User: The target is the bacterial hydrogenase isoenzymes formation protein HypC: MCLAVPGEIISISGEDALTRTGQVRYGGSVREACLAFVPEAAVGDYILVHAGVAISVLQEDAAQRTFRALEDLK

The starting design is a 91-residue minibinder: SVKEELERLRDEFLKYVEEGLKDEAIEILRELYEVVRDMLEASDNVFDRIVLRKILDAIEELVNDPKVSLKKLKQAFEVFYETIMALFFNN

Backbone model:
Amino acid sequence: MCLAVPGEIISISGEDALTRTGQVRYGGSVREACLAFVPEAAVGDYILVHAGVAISVLQEDAAQRTFRALEDLK
Amino acid sequence: SVKEELERLRDEFLKYVEEGLKDEAIEILRELYEVVRDMLEASDNVFDRIVLRKILDAIEELVNDPKVSLKKLKQAFEVFYETIMALFFNN
């Protein structure tokens, strides 16, 4: 509940950095996340999401390790 | 309560925006800055603190931008307000 969850940006909408949102894939589901606070984020980037808000952009290799570790915990 | 204070700021902000009162809307953003700063100082959750810091930084950019529009101020306030409510008050 209070954890940051990794996901992949599959699309970005919004004209302004402050109104940017993204469709973010979390394994088998896609949900919208606020991208206002990660203006550097692009489609294909992996991000950490907390409470519907992206808080950081992960390097691709670190994101893959994080994603696989979470799958192993299933 | 902090929730009641935030709701008051939202109502006043939206009123000023609707009336076209840009300087007054900016002053509400300065008040929001103070509330968020107090929330950050009181928070122990590392992820909440990251989001609150980002909100503080964004407010500073907006209030110091001499060319900022009422439309952008409204859009930004709505993002800040909804984010804070999601973190602390909407379950």

How does it sit on the target?

Model: The predictions give it no reliable placement. All structures here, and all verdicts on whether binding rises, falls or holds, are computed rather than measured. Each variant carries substitutions in the binder and is compared with the incumbent, the best design so far, from which it is made.

User: How do D to N at position 48, K to M at 54 and F to M at 80 affect the bound state?

Model: It is predicted to be destabilised, so the start remains the incumbent. Helix 3 loses charged side chains and helix 4 an aromatic ring, but neither design docks convincingly, so contacts cannot explain the result.

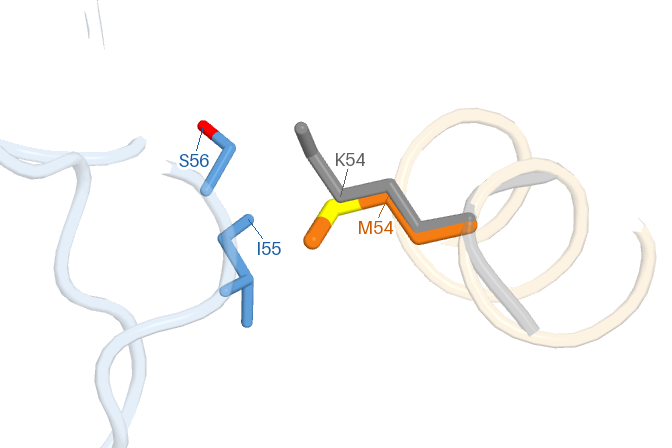
K to M at position 54 near target I55 and S56, with the old binder laid onto the new pose (old side chain gray, new orange, target residues blue). The close-ups each come from a single predicted structure, whose polar contacts are dashed; some don't hold up in repeat predictions, and the text doesn't count them.

User: Briefly: T to S at position 83 and binding?

Model: It improves predicted binding, making this the incumbent. The binder now has a defined placement, with its S83, on helix 4, grazing target F37 and V53. Serine lacks threonine's methyl group, which may let the helix settle against these hydrophobic residues.

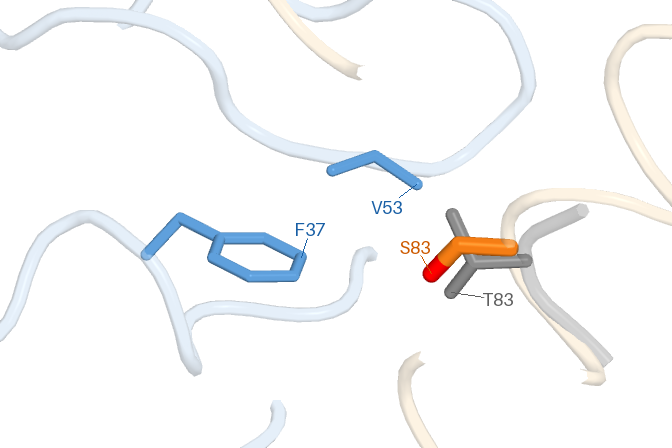
T to S at position 83, with target F37 and V53.

User: Tell me plainly whether K to R at position 15, L to F at 40, D to S at 48 and Q to E at 75 help or harm.

Model: They harm predicted binding greatly and are dropped. In the incumbent, binder D48 hydrogen-bonds to target H50, while binder Q75 hydrogen-bonds to target D16 and rests against T19. Binder K15 and L40 make no lasting contact. The variant cannot be placed reliably, perhaps because those polar links are disturbed.

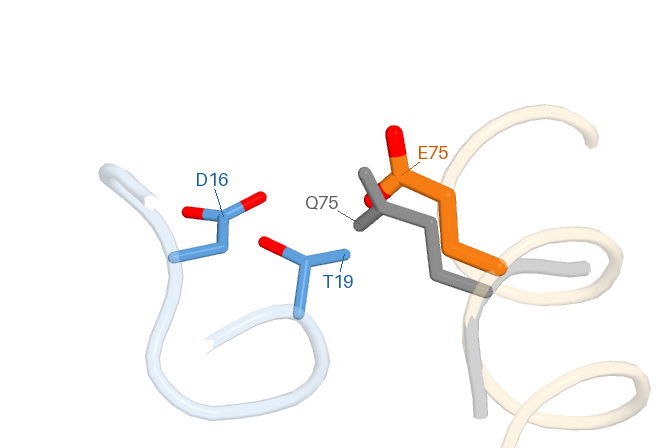
Q to E at position 75, with target D16 and T19.

User: Is D to S at position 48 alone expected to increase affinity?

Model: No; a large decrease is expected, and the incumbent stays. This helix 3 substitution is enough to leave the docking uncertain. Serine is shorter than aspartate and uncharged, so it is plausibly a poorer partner for target H50.

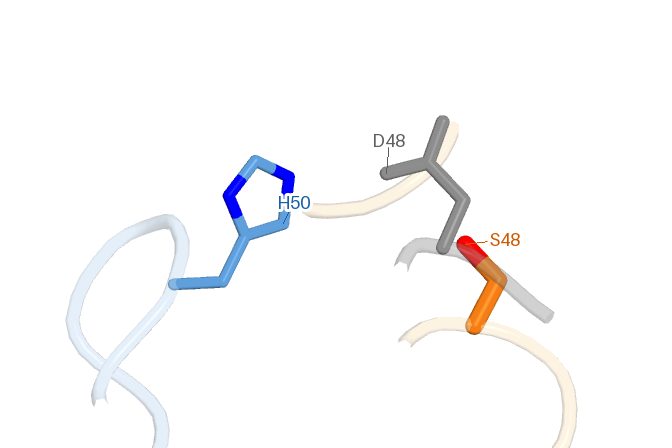
D to S at position 48, with target H50.

User: Could you tell me how binding shifts, if at all, with F to V at position 47, D to L at 48 and F to R at 80?

Model: Predicted binding shifts downward, so none is kept. Binder F47 lies against target L3, A4, H50 and I55, and binder F80 against target F37. The variant, which has no dependable pose, shrinks the first, puts a charge at the second and removes the hydrogen-bonding group at 48. Any of these could contribute.

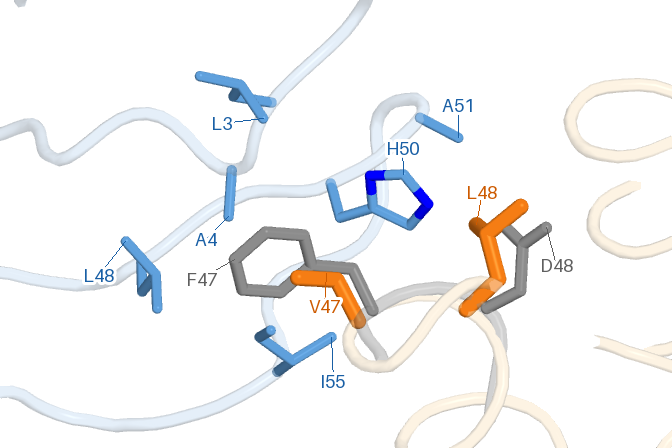
F to V at position 47 and D to L at 48, laid onto the earlier pose, near target L3, A4, H50 and I55.

User: How would you characterise the impact of F to D at position 47 and N to Q at 91?

Model: The modelled bound state is greatly destabilised, and the incumbent stands. No clear placement survives. Binder N91, in a loop, has no regular target partner, so the likelier cause is putting a carboxylate where binder F47 covers a largely hydrophobic patch.

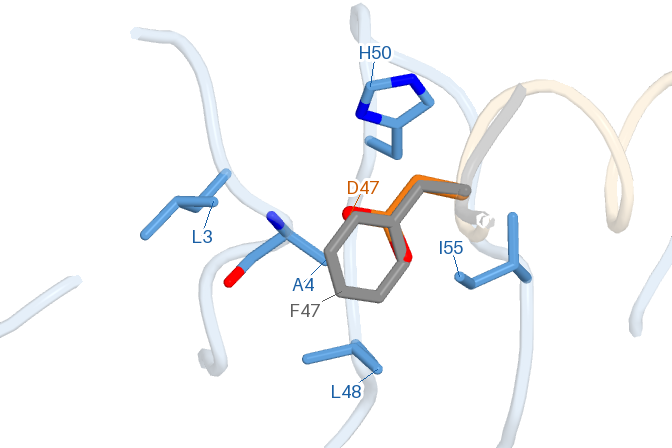
F to D at position 47, laid onto the earlier pose, near target L3, A4, H50 and I55.

User: In brief: N to H at position 90 and binding?

Model: Essentially no predicted effect, so N90 stays. Neither side chain engages the target consistently from this end of helix 4, which fits the unchanged outcome.

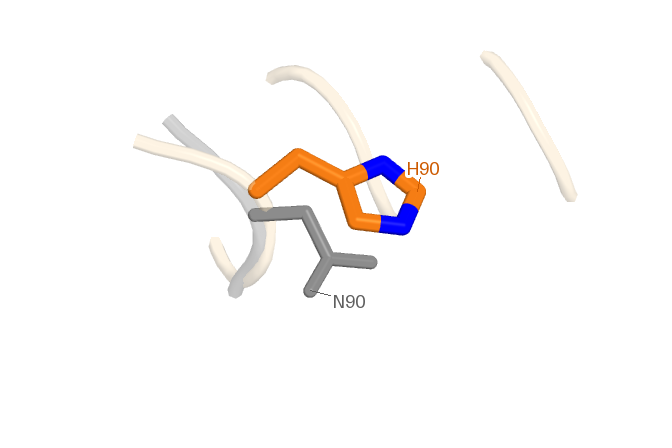
N to H at position 90, with no target residue close enough to draw.

User: Do L to I at position 62 and Q to D at 75 help or harm?

Model: They help predicted binding, and both carry forward. Binder I62 brushes target L18, where L62 had no stable contact. Binder D75 still rests on target T19, but trades the hydrogen bond to target D16 for an awkward closeness of like charges. Meanwhile binder K71 gains a salt bridge to that same D16, which may outweigh the repulsion.

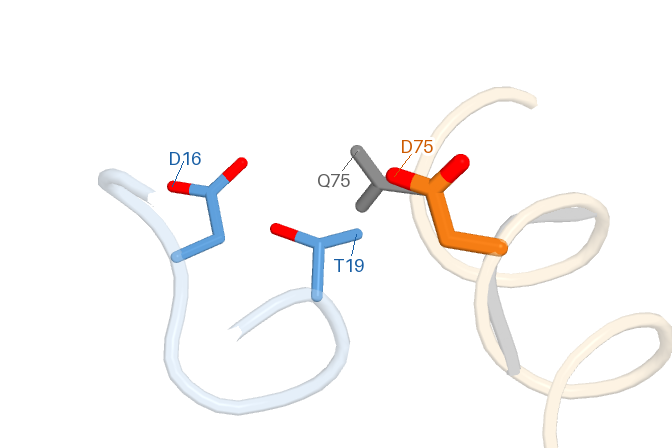
Q to D at position 75, with target D16 and T19.

User: Are L to F at position 40, I to V at 55, K to Y at 72 and V to L at 79 expected to increase affinity?

Model: Yes, an increase is expected, and this becomes the incumbent. The longer binder L79 reaches target A36 as well as F37, while the smaller binder V55 eases away from that ring. Binder Y72 keeps the contact with target L18, and binder D75 moves from target T19 to L18. Binder F40 stays off the interface. Broader hydrophobic coverage by helix 4 may explain the gain, though no substitution is isolated.

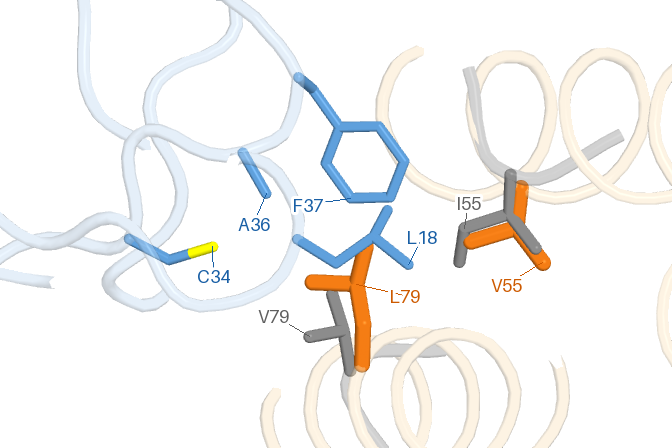
V to L at position 79 and I to V at 55, with target L18, C34, A36 and F37.

User: How does binding shift, if at all, with K to R at position 54 and A to Y at 76?

Model: Sharply downward in the predictions, so both are discarded. Binder K54 lies along target F37 and I55 and hydrogen-bonds to the latter's backbone, while binder A76 just reaches target L18. The variant has no settled pose. Arginine's broader tip may fit poorly, or tyrosine may crowd a space suited to alanine.

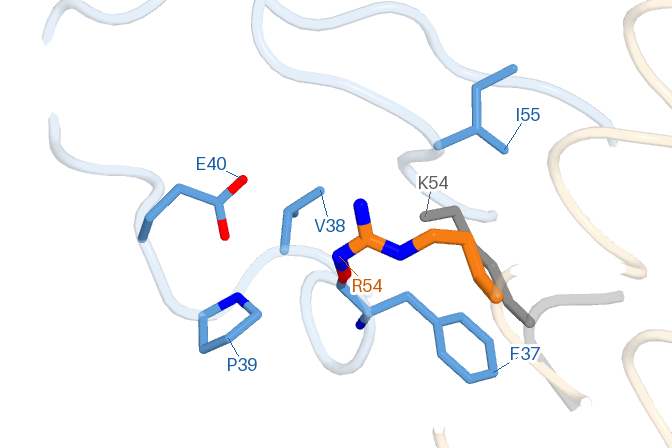
K to R at position 54, with target F37, V38, P39, E40 and I55.

User: What do V to I at position 51, A to L at 58 and N to H at 90 do to the bound state?

Model: It is predicted to be stabilised, and all three join the incumbent. Binder V51 only skims target H50, V53 and I55, whereas I51 nestles against them, so its extra carbon may fill a gap. Binder position 58 switches its light contact from target F37 to L18, and binder D75 regains target T19. Binder H90 loses a contact that N90 by now makes with target A51. The credit cannot be assigned to one substitution.

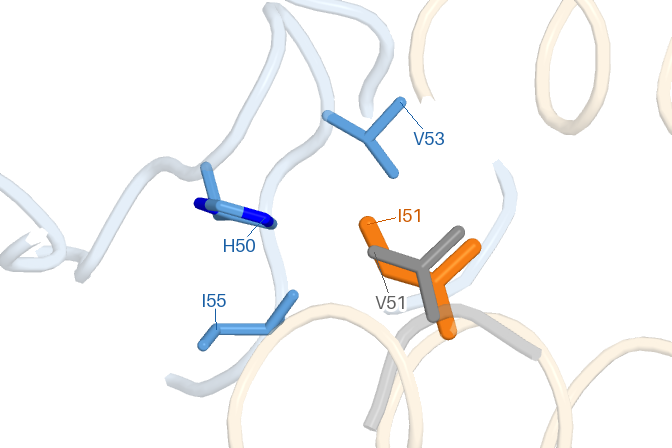
V to I at position 51, with target H50, V53 and I55.

User: Briefly: D to S at position 48 on this incumbent?

Model: It impairs predicted binding, so D48 stays. Binder S48 still hydrogen-bonds to target H50, so having that bond is not the whole story. Aspartate's charge or geometry probably suits the histidine better.

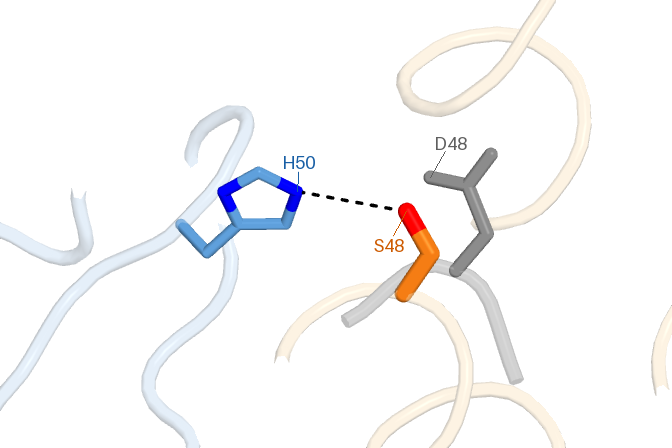
D to S at position 48, with target H50.

User: Plainly, does F to I at position 77 help or harm?

Model: It helps predicted binding and is kept. Neither residue makes sustained contact with the target, but elsewhere on helix 4, binder L79 gains packing against target L18, and binder H90 against target A51. The effect is presumably indirect, with the smaller side chain letting the helix sit differently.

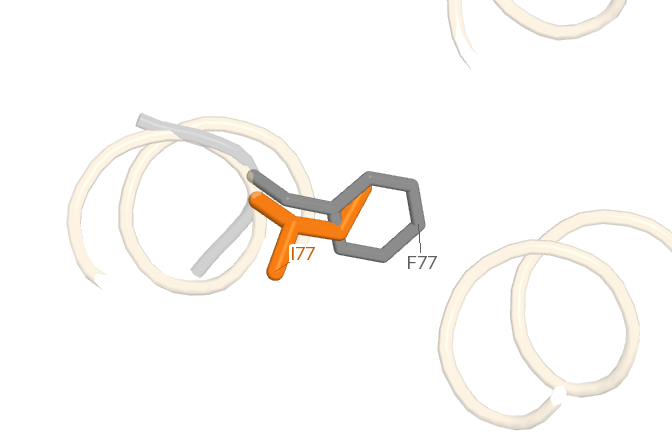
F to I at position 77, with no target residue close enough to draw.

User: Should affinity rise with Y to F at position 72, D to S at 75, L to I at 87 and H to Q at 90?

Model: No; a decrease is expected, and the incumbent holds. Binder F72 still meets target L18, and binder Q90 still meets target C2 and A51. However, binder S75 loses target T19, binder I87 loses a faint touch on target H50, and the salt bridge from binder K71 to target D16 disappears. These losses may together account for the decline.

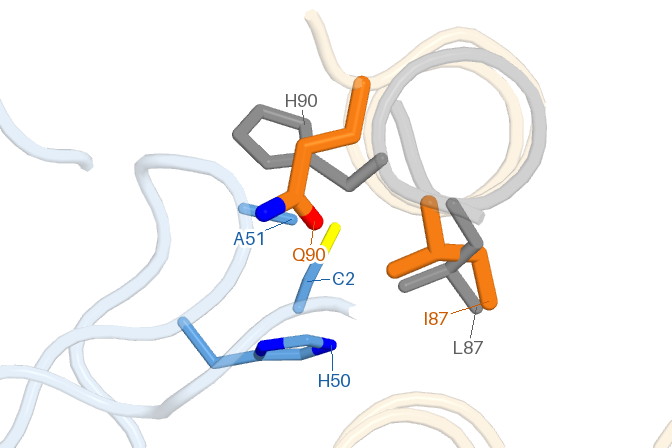
H to Q at position 90 and L to I at 87, with target C2, H50 and A51.

User: Can you tell me how binding responds to F to L at position 47, L to I at 58, Y to L at 72 and L to F at 87?

Model: Computed binding shifts downward, so the variant is set aside. Binder F87 spreads over target H50, A51, V53 and I55, helix 3 gains contacts with target F37, including through binder I58, and binder L72 keeps target L18. But binder L47 loses target I55, binder I51 loses target H50 and V53, and binder D48 loses its hydrogen bond. The new ring may displace interactions worth more than those it adds.

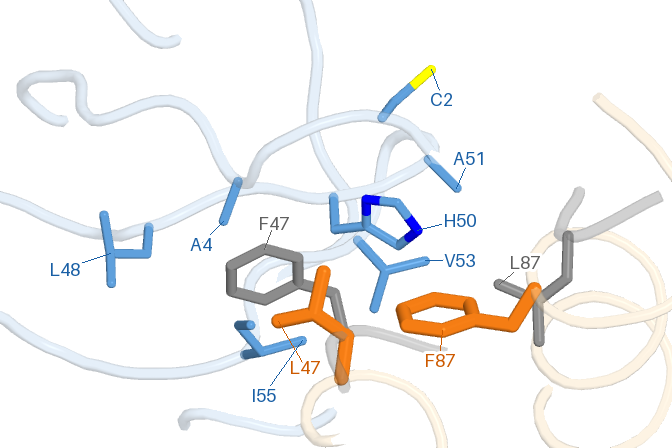
F to L at position 47 and L to F at 87, near target A4, H50, A51, V53 and I55.

User: How would you characterise the bound state after V to I at position 55 and F to I at 80?

Model: It is predicted to be about unaltered, so the incumbent remains. Binder position 55 only grazes target F37 either way, and position 80 now has no persistent contact with either side chain. Binder H90 slips off target A51 at no evident cost.

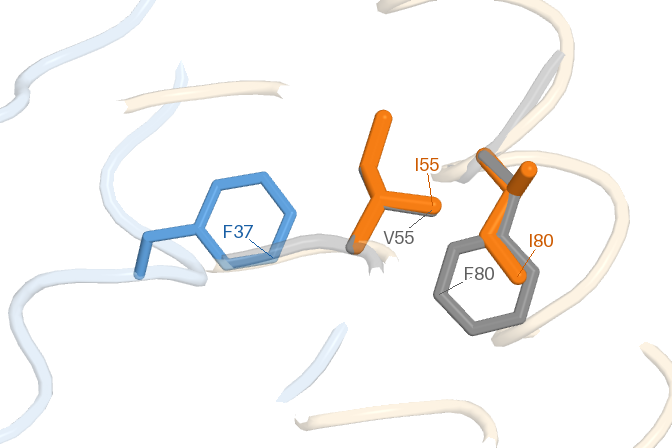
V to I at position 55 and F to I at 80, with target F37.

User: In short: A to P at position 86 and binding?

Model: It impairs modelled binding and is not kept. Binder A86 sits against target A51, a contact P86 lacks. Binder L79 loses target L18 and binder H90 loses target A51, although binder I84 and L87 pick up target V53 and A51, respectively. Proline cannot donate a backbone hydrogen bond and may distort helix 4.

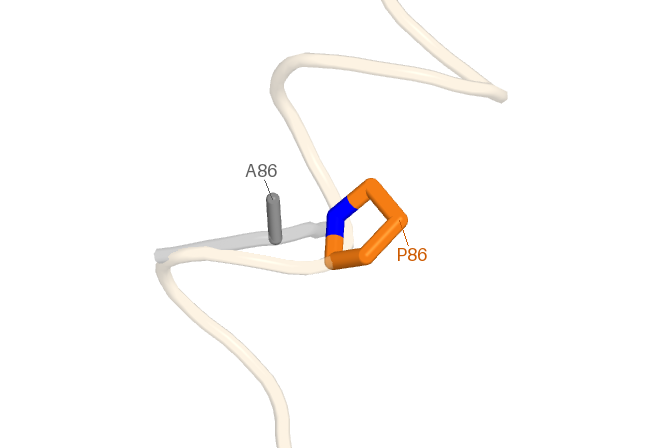
A to P at position 86, with the old binder laid onto the new pose and no target residue close enough to draw.

User: Which design is best overall?

Model: The incumbent formed by F to I at position 77, which has a confidently modelled interface and is predicted to bind far better than the start: SVKEELERLRDEFLKYVEEGLKDEAIEILRELYEVVRDMFEASDNVFDRIILRKVLDLIEEIVNDPKVSLKYLKDAIELFYESIMALFFHN

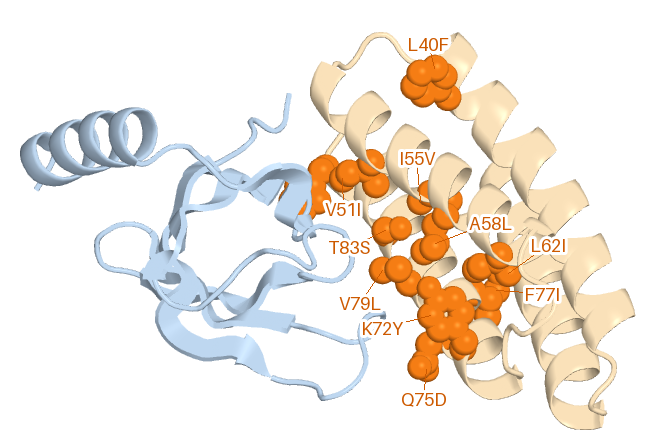
The final complex, with the target pale blue, the binder pale orange and side chains that differ from the start as orange spheres.

User: What does this target want from a binder?

Model: The predictions favour a mostly hydrophobic face on helices 3 and 4, supported by polar links. On helix 3, aromatic F47 and aliphatic I50 and I51 together cover target A4, H50, V53 and I55. Binder K54 lies along target F37 and I55, and aspartate at binder position 48 is preferred to serine as the partner of target H50.

On helix 4, Y72 and L79 together cover target L18, A36 and F37, binder D75 rests on target L18 and T19, and a positive binder K71 pairs with target D16. Binder A86 and H90 meet target A51. Single substitutions support a small serine at binder position 83 and isoleucine at 77, off the interface.

The predictions disfavour replacing binder D48 or placing proline at 86. Less certainly, since these come with other substitutions, they disfavour a smaller or charged residue at 47, replacing K54, and bulky rings at 76 or 87.